# An antibody Fv against a Parcubacteria response regulator domain

A tyrosine on a loop, just ahead of a helix mixing leucines with acidic residues, marks this site on the target, a response regulatory domain-containing protein from the Parcubacteria group. All structures and binding outcomes here are computed estimates, and none has been measured.

Target: MIPRPRVLVVDDYALIRDLIVEVLDFCDVTALPHGDEACASVQQVPFDLLIVDFPLRGNAGFELVDAVRAAGYAMPIVAISVRMETLHPQLDELKIPRGQRFVKPFTPGLSGIEGCVTTLLANRPAHVA

Starting Fv: VH: EVQLVESGGGLVQPGGSLRLSCAASGFTSRNKSFNWVRQAPGKGLEWVSYINNDGSTIYYADSVKGRFTISRDNAKNSLYLQMNSLRAEDTAVYYCARLSVERISIDEYEFIYYWGQGTLVTVSS VL: DIVMTQSPLSLPVTPGEPASISCRSSQSFDDYSYFETLDWYLQKPGQSPQLLIYLVSNRLSGVPDRFSGSGSGTDFTLKISRVEAEDVGVYYCMQNVDIMTFGQGTRLEIK

Here is the predicted structure of the unmutated complex.
């Protein structure tokens, strides 16, 4: 009866997009390569969770988060990066919790991002139609 | 057993058309990205086209743009390549390649591209 | 466009001796945007390509430990510590950023 969670993944790397789609097979996943498409998609689709690569080509990951929050969306945001340790100060400024940041390609560590996403989806507010 | 089977190759004259198919079977998950990769006789591997899980992202090699169209039918777990305005330089074995992410433990996985056996396309007068 | 350049293109080896294949990318990727996504394939005569190593250095299950991959930035290497007769074929490096980009191939032969 409950609709499948809707998740947006934004990463310009196809391998990571495919990995996330496989791991979150219990979700309705939209996987996009670019921040501009992602901005447009968020305004049209009520996503329950975002997974965003940082930096997504230039500052596009930061711009996406700013746009989501400026529009009043409250869905949780999970940050992913190859070099996450160097991004913590910038992500602190975006107020993305430390427990929602993961190092690509998640080898090891796959269960960490799965568990995080599952927990965030279980705690999400109900969608307003 | 996971399997990819290409079909639709054959002999065609320059300017002609062919439609290649790739049937996927034995995979536990569906809706993965696919690539077409070709290999001209005696030559190396050349990427041709990419399509993501739902068909919303599609890329083509410059050498085939405007002539080839990739598509998929997720209900049939099948991939297609429509090839129009064929040229002699399109002569090759055409492979489909599907990414599978294989879980080997709770915390580890492998990226595996599965490849079909290929289908030969010959463009000759 | 990214170009992957392999060296050497032909590699005759005596069985039991080591072999090394170099692969160089024409572009270096930002460590923040991409990780080293360099795969190695072997195509044995008459067969489809087989994955050996993914993400620079990870051996696929069932690949002998005499195969190893390394590298970063633009320079990557496949090493075979002791070549066996079954290792004959063409080796390709492939970088998968948005599309699959293959090197020219290195033909390994027993001399």
């Amino acid at each position: 009866m409950i609709p499948r969670p809707r998740v947006l993944v934004v990463d310009d790397y196809a391998l990571i997009r495919d990995l996330i789609v496989e791991v979150l097979d219990f979700c309705d996943v939209t996987a996009l390569p670019h921040g501009d498409e992602a901005c447009a998609s968020v305004q049209q689709v009520p996503f329950d969770l975002l997974i965003v690569d940082f930096p997504l080509r230039g500052n596009a990951g930061f711009e996406l988060v700013d746009a989501v929050r400026a529009a009043g969306y409250a869905m949780p945001i999970v940050a992913i990066s190859v070099r996450m340790e160097t991004l913590h100060p910038q992500l602190d400024e975006l107020k993305i919790p430390r427990g929602q940041r993961f190092v690509k390609p998640f080898t090891p560590g796959l269960s960490g991002i799965e568990g995080c996403v599952t927990t965030l989806l279980a705690n999400r507010p109900a969608h307003v139609a | 057993e996971v399997q990819l089977v290409e079909s639709g190759g054959g002999l065609v004259q320059p300017g002609g058309s062919l439609r290649l198919s790739c049937a996927a079977s034995g995979f536990t998950s569906r809706n993965k990205s696919f690539n077409w990769v070709r290999q001209a006789p005696g030559k190396g591997l050349e990427w041709v086209s990419y399509i993501n899980n739902d068909g919303s992202t599609i890329y083509y090699a410059d050498s085939v743009k405007g002539r080839f169209t990739i598509s998929r039918d997720n209900a049939k777990n099948s991939l297609y390549l429509q090839m129009n305005s064929l040229r002699a330089e399109d002569t090759a074995v055409y492979y489909c390649a599907r990414l599978s992410v294989e879980r080997i433990s709770i915390d580890e996985y492998e990226f595996i591209y599965y490849w079909g056996q290929g289908t030969l396309v010959t463009v000759s007068s | 466009d990214i170009v992957m350049t392999q060296s050497p293109l032909s590699l005759p080896v005596t069985p039991g001796e080591p072999a090394s294949i170099s692969c160089r990318s024409s572009q270096s990727f930002d460590d923040y945007s991409y990780f080293e996504t360099l795969d190695w394939y072997l195509q044995k005569p008459g067969q489809s390509p087989q994955l050996l190593i993914y993400l620079v250095s990870n051996r696929l299950s069932g690949v002998p430990d005499r195969f190893s991959g390394s590298g970063s930035g633009t320079d990557f290497t496949l090493k075979i510590s002791r070549v066996e007769a079954e290792d004959v074929g063409v080796y390709y490096c492939m970088q998968n950023v948005d599309i699959m980009t293959f090197g020219q191939g290195t033909r390994l032969e027993i001399k």

H: and L: mark heavy- and light-chain residues, numbered sequentially along each chain; target residues have no prefix. Initially, CDR-L1 gathers around Tyr13, while CDR-H3 covers Leu15 and Leu19 and reaches the stretch from Pro105 to Glu114.

## 1. L:Phe35Val

In CDR-L1, L:Phe35 lies against Tyr13, Val82 and Lys104. With valine, predicted affinity is about the same, and the starting design stays. Valine only grazes Asp12 and Asp53, and neighboring residues lose their hold on Asp12 and Pro55. The contacts do not explain this tolerance.

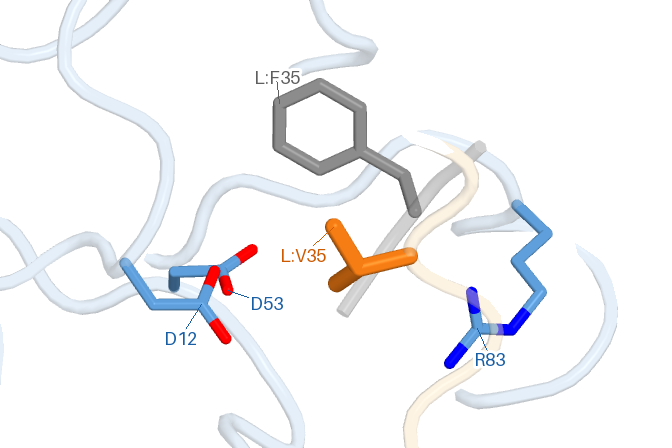
L:Phe35Val near Asp12, Asp53 and Arg83, with the old binder overlaid on the new pose (old side chain gray, new orange, target residues blue). Each close-up shows one of several predicted models, with close polar atoms joined by dashes; the discussion ignores those that don't recur across predictions.

## 2. H:Arg103Ser + L:Thr37Ser

H:Arg103 in CDR-H3 rests on Leu110 and forms a salt bridge with Glu114; L:Thr37 touches Tyr13. The pair is a predicted loss. Neither serine keeps a steady contact, and new contacts elsewhere with Tyr13 and Asp18 apparently cannot compensate.

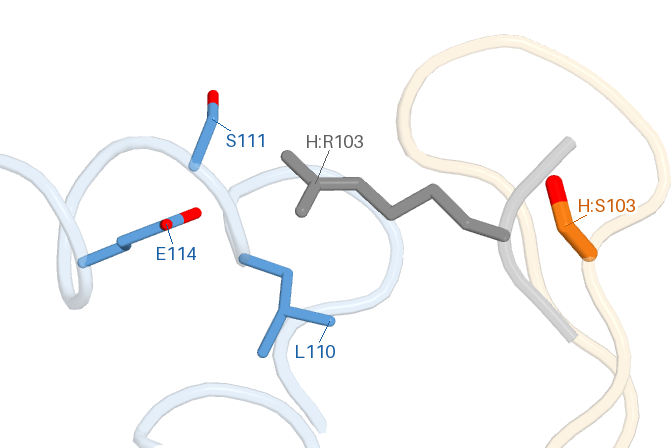
H:Arg103Ser beside Leu110, Ser111 and Glu114.

## 3. H:Ser33Leu + H:Asn53Asp

H:Ser33 in CDR-H1 hydrogen-bonds to Asp18, and H:Asn53 in CDR-H2 brushes Val21 and Val29. Predicted affinity decreases sharply, and no reliable pose emerges. Leucine cannot make that hydrogen bond, and aspartate adds negative charge near an acidic helix; either could be responsible.

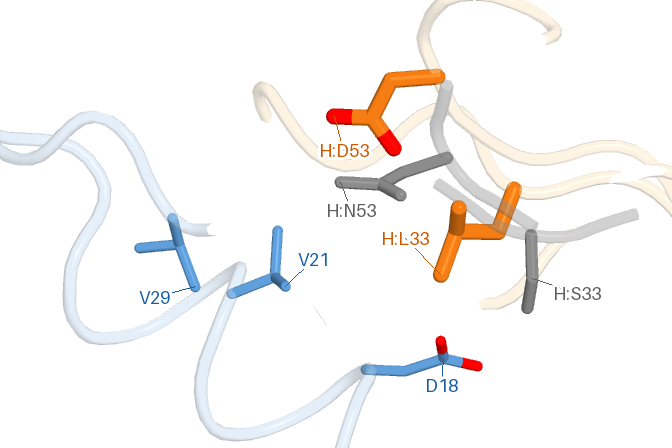
H:Ser33Leu + H:Asn53Asp with Asp18, Val21 and Val29.

## 4. H:Asn53His + L:Val97Trp

H:Asn53 hardly reaches Val21 and Val29, and L:Val97 in CDR-L3 only skims Asp12, Tyr13 and Ala14. This candidate is predicted to stabilize the complex and becomes the running best. Histidine settles against Val21 and tryptophan against Tyr13. The rings probably fill loosely occupied space, though their contributions cannot be separated.

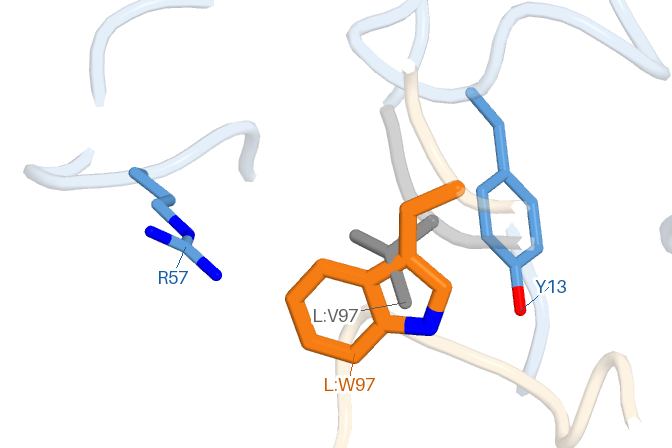
L:Val97Trp with Tyr13 and Arg57.

## 5. H:Asp107Leu + L:Phe35Tyr

H:Asp107 in CDR-H3 sits against Pro108 and Gly109, hydrogen-bonding to the backbone of Leu110 and Ser111 and to the Ser111 side chain. L:Phe35 now contacts Tyr13, Ile16, Val82 and Pro105. The result is a large predicted loss, with no dependable pose. Aspartate likely caps the exposed amides at the start of a helix, which leucine cannot do, although the tyrosine may also contribute.

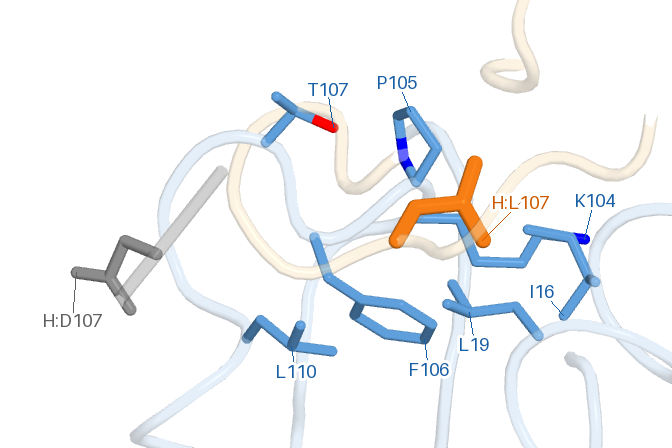
H:Asp107Leu overlaid on the earlier pose, with target residues including Pro105, Phe106, Thr107 and Leu110.

## 6. H:Tyr50Glu

H:Tyr50 in CDR-H2 hydrogen-bonds to Asp18. Glutamate is expected to hurt. It makes only a glancing contact with Ala14, and the likely cost is trading a hydrogen-bond donor for a carboxylate that Asp18 repels.

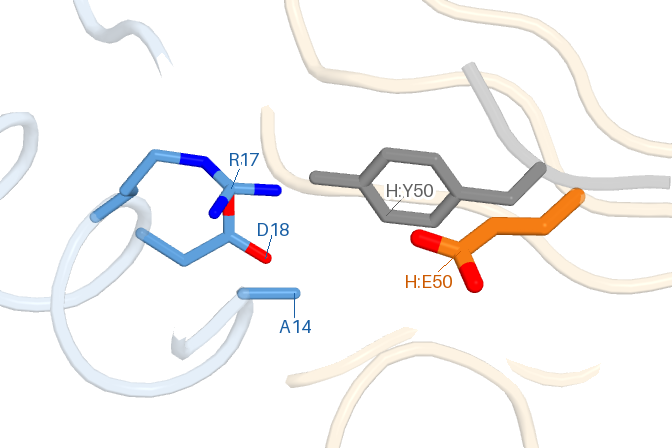
H:Tyr50Glu near Ala14, Arg17 and Asp18.

## 7. H:His53Tyr + H:Asp107Ser

H:His53 leans on Val21, while H:Asp107 bonds to Leu110 and Ser111. These mutations are predicted to destabilize the complex severely. Tyrosine keeps Val21 and adds packing with Ala31 and hydrogen bonds to the Val29 and Ala31 backbone. Serine, however, scarcely reaches Pro108 and Ser111; H:Arg103 also leaves Leu110, and H:Tyr109 loses its bond to Pro105. A loosened CDR-H3 seems the likelier cause.

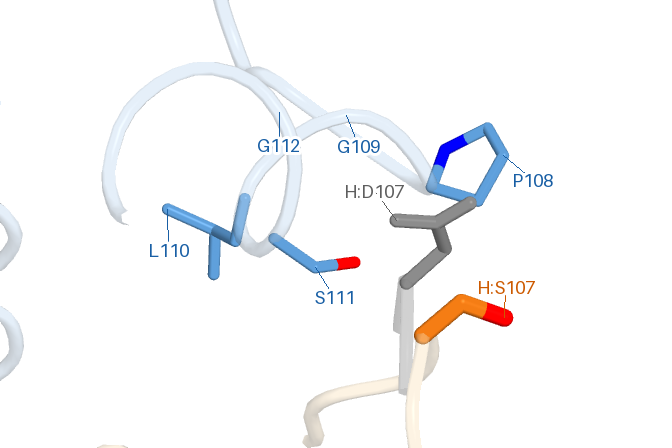
H:Asp107Ser beside the stretch from Pro108 to Gly112.

## 8. H:Asp107Tyr + L:Asn96Glu

H:Asp107 holds the helix start at Leu110 and Ser111, and L:Asn96 in CDR-L3 lightly touches Leu15. Predicted affinity falls steeply, and the Fv cannot be placed with confidence. Tyrosine probably cannot reproduce the compact cap, and a charge beside Leu15 may add to the cost.

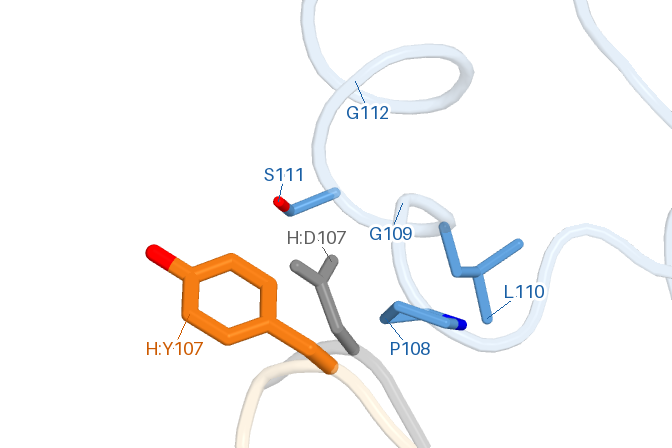
H:Asp107Tyr beside the stretch from Pro108 to Gly112.

## 9. H:Ser33Met + L:Tyr32Phe

H:Ser33 bonds to Asp18, and L:Tyr32 in CDR-L1 rests on Pro55. Together the mutations give a predicted loss. Methionine touches Asp18 without a hydrogen bond, and phenylalanine merely grazes Arg57. Losing either hydroxyl could matter.

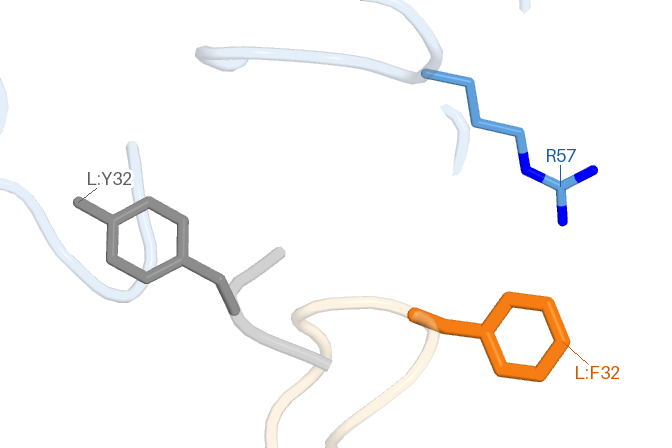
L:Tyr32Phe near Arg57, with the old binder overlaid on the new pose.

## 10. H:Ser33Arg + H:Tyr109Arg

H:Ser33 partners Asp18. H:Tyr109 in CDR-H3 lies against Leu19 and Leu110 and hydrogen-bonds to Thr107 and the Pro105 backbone. The two arginines are expected to hurt badly, and no trustworthy pose results. Plausibly, one is too bulky for the serine's place, or the other brings charge into a hydrophobic patch.

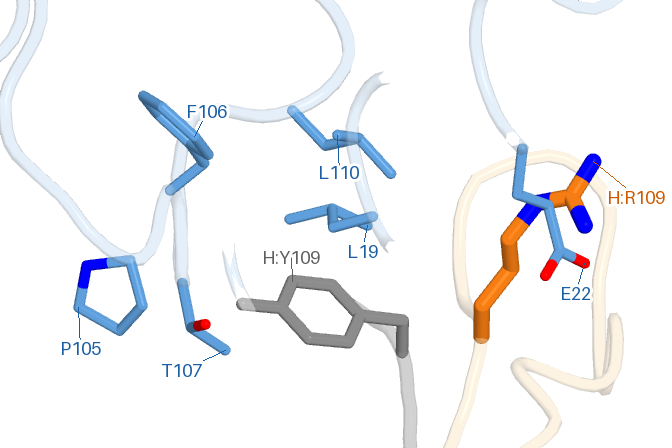
H:Tyr109Arg overlaid on the earlier pose, with target residues including Leu19, Pro105, Thr107 and Leu110.

## 11. H:Thr57Leu

H:Thr57 in CDR-H2 sits at the fringe of Arg17, Ala31 and Pro33. Leucine leaves predicted affinity essentially unchanged and is not kept. It does press against Arg17 and Pro33, but packing at this edge may be worth little.

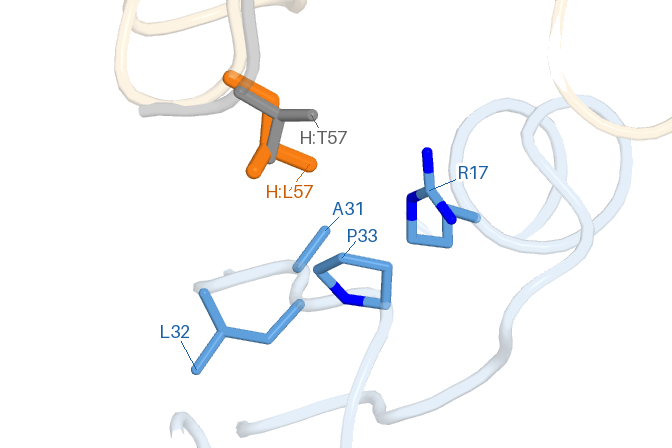
H:Thr57Leu with Arg17, Ala31, Leu32 and Pro33.

## 12. H:Glu108Gly

H:Glu108 in CDR-H3 makes only marginal contact with Thr107. Predicted affinity increases, and glycine joins the running best. It has no steady contact, and L:Thr37 leaves Tyr13, so the contacts do not explain the gain. Glycine may ease the turn between H:Asp107 and H:Tyr109, or remove an unhelpful charge.

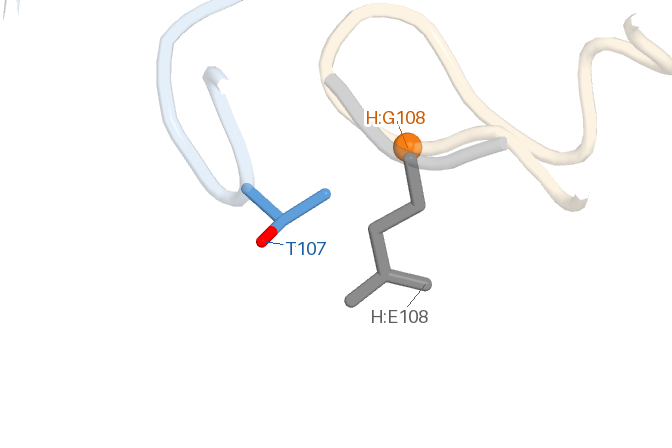
H:Glu108Gly beside Thr107.

## 13. H:Thr57Val + L:Tyr34His

H:Thr57 skims Arg17, Ala31 and Pro33, and L:Tyr34 in CDR-L1 now just brushes Tyr13 and Val82. The candidate brings a predicted gain, and both mutations are carried forward. Valine's contacts remain faint, and histidine has no steady partner. Elsewhere, L:Tyr32 leaves Arg83, and H:Arg30 no longer sits close to Arg4. Relief of that repulsion may help, but neither mutation can be credited alone.

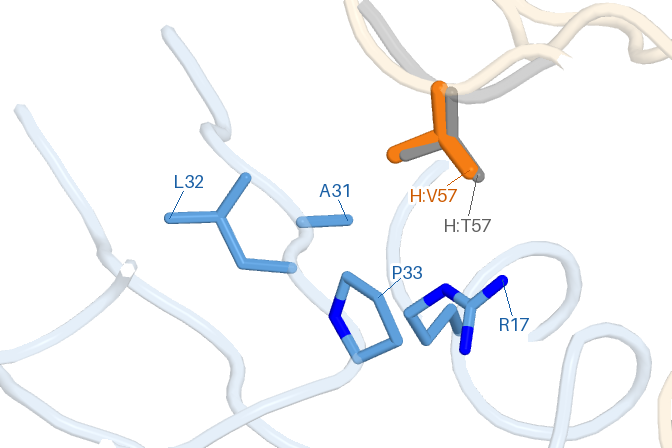
H:Thr57Val with Arg17, Ala31, Leu32 and Pro33.

## 14. H:His53Val + H:Phe111Trp

H:His53 touches Val21 and now bonds to the Val29 backbone; H:Phe111 in CDR-H3 covers Leu15 and Leu19. The predicted loss is large. Valine keeps Val21 but drops the hydrogen bond, and H:Tyr59 loses its bond to Arg17. Tryptophan retains both leucines and extends to Pro105 and Thr107, but its bulk may shift the interface.

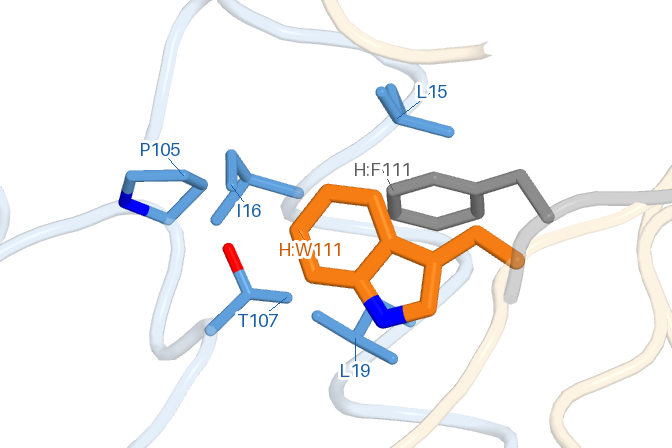
H:Phe111Trp among Leu15, Ile16, Leu19, Pro105 and Thr107.

## The resulting design

The best design is candidate 13, carrying H:Asn53His + H:Thr57Val + H:Glu108Gly + L:Tyr34His + L:Val97Trp. It shows a large predicted gain over the start, with a confidently modelled interface.

Final Fv: VH: EVQLVESGGGLVQPGGSLRLSCAASGFTSRNKSFNWVRQAPGKGLEWVSYINHDGSVIYYADSVKGRFTISRDNAKNSLYLQMNSLRAEDTAVYYCARLSVERISIDGYEFIYYWGQGTLVTVSS VL: DIVMTQSPLSLPVTPGEPASISCRSSQSFDDYSHFETLDWYLQKPGQSPQLLIYLVSNRLSGVPDRFSGSGSGTDFTLKISRVEAEDVGVYYCMQNWDIMTFGQGTRLEIK

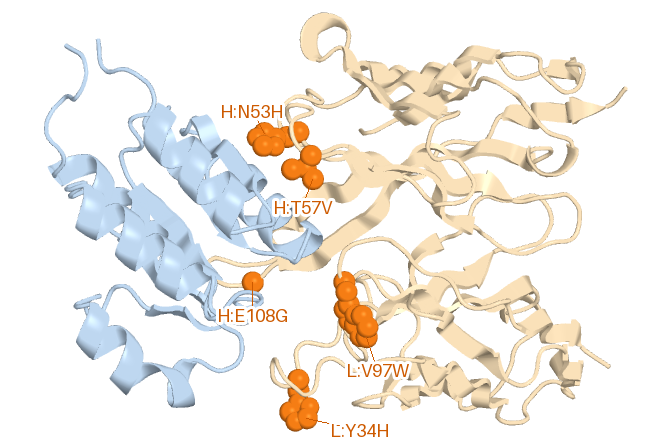
The final complex, with the target pale blue, the binder pale orange and the mutated side chains as orange spheres.

## What this target wants

The predictions favor a CDR-H3 with aspartate at H:107 to cap the helix beginning at Leu110, tyrosine at H:109 and phenylalanine at H:111 over the leucines, and arginine at H:103 facing Glu114. Every candidate replacing one of these fares worse, although each also carries a second mutation.

Along the acidic helix, they favor hydroxyl donors at H:Ser33 and H:Tyr50 for Asp18, with H:Lys32 pairing with Glu22 and H:Leu99 and H:Val101 adding nonpolar packing. Histidine at H:53 suits Val21 and the Val29 backbone, and glycine is preferred to glutamate at H:108.

The light chain looks more forgiving. L:Phe35 supplies its main final contacts, yet valine is tolerated there in the starting design, and L:Trp97 is not among the principal final contacts.

Avoid acidic side chains near Asp18, larger residues at H:33, and extra packing bought at the expense of existing hydrogen bonds.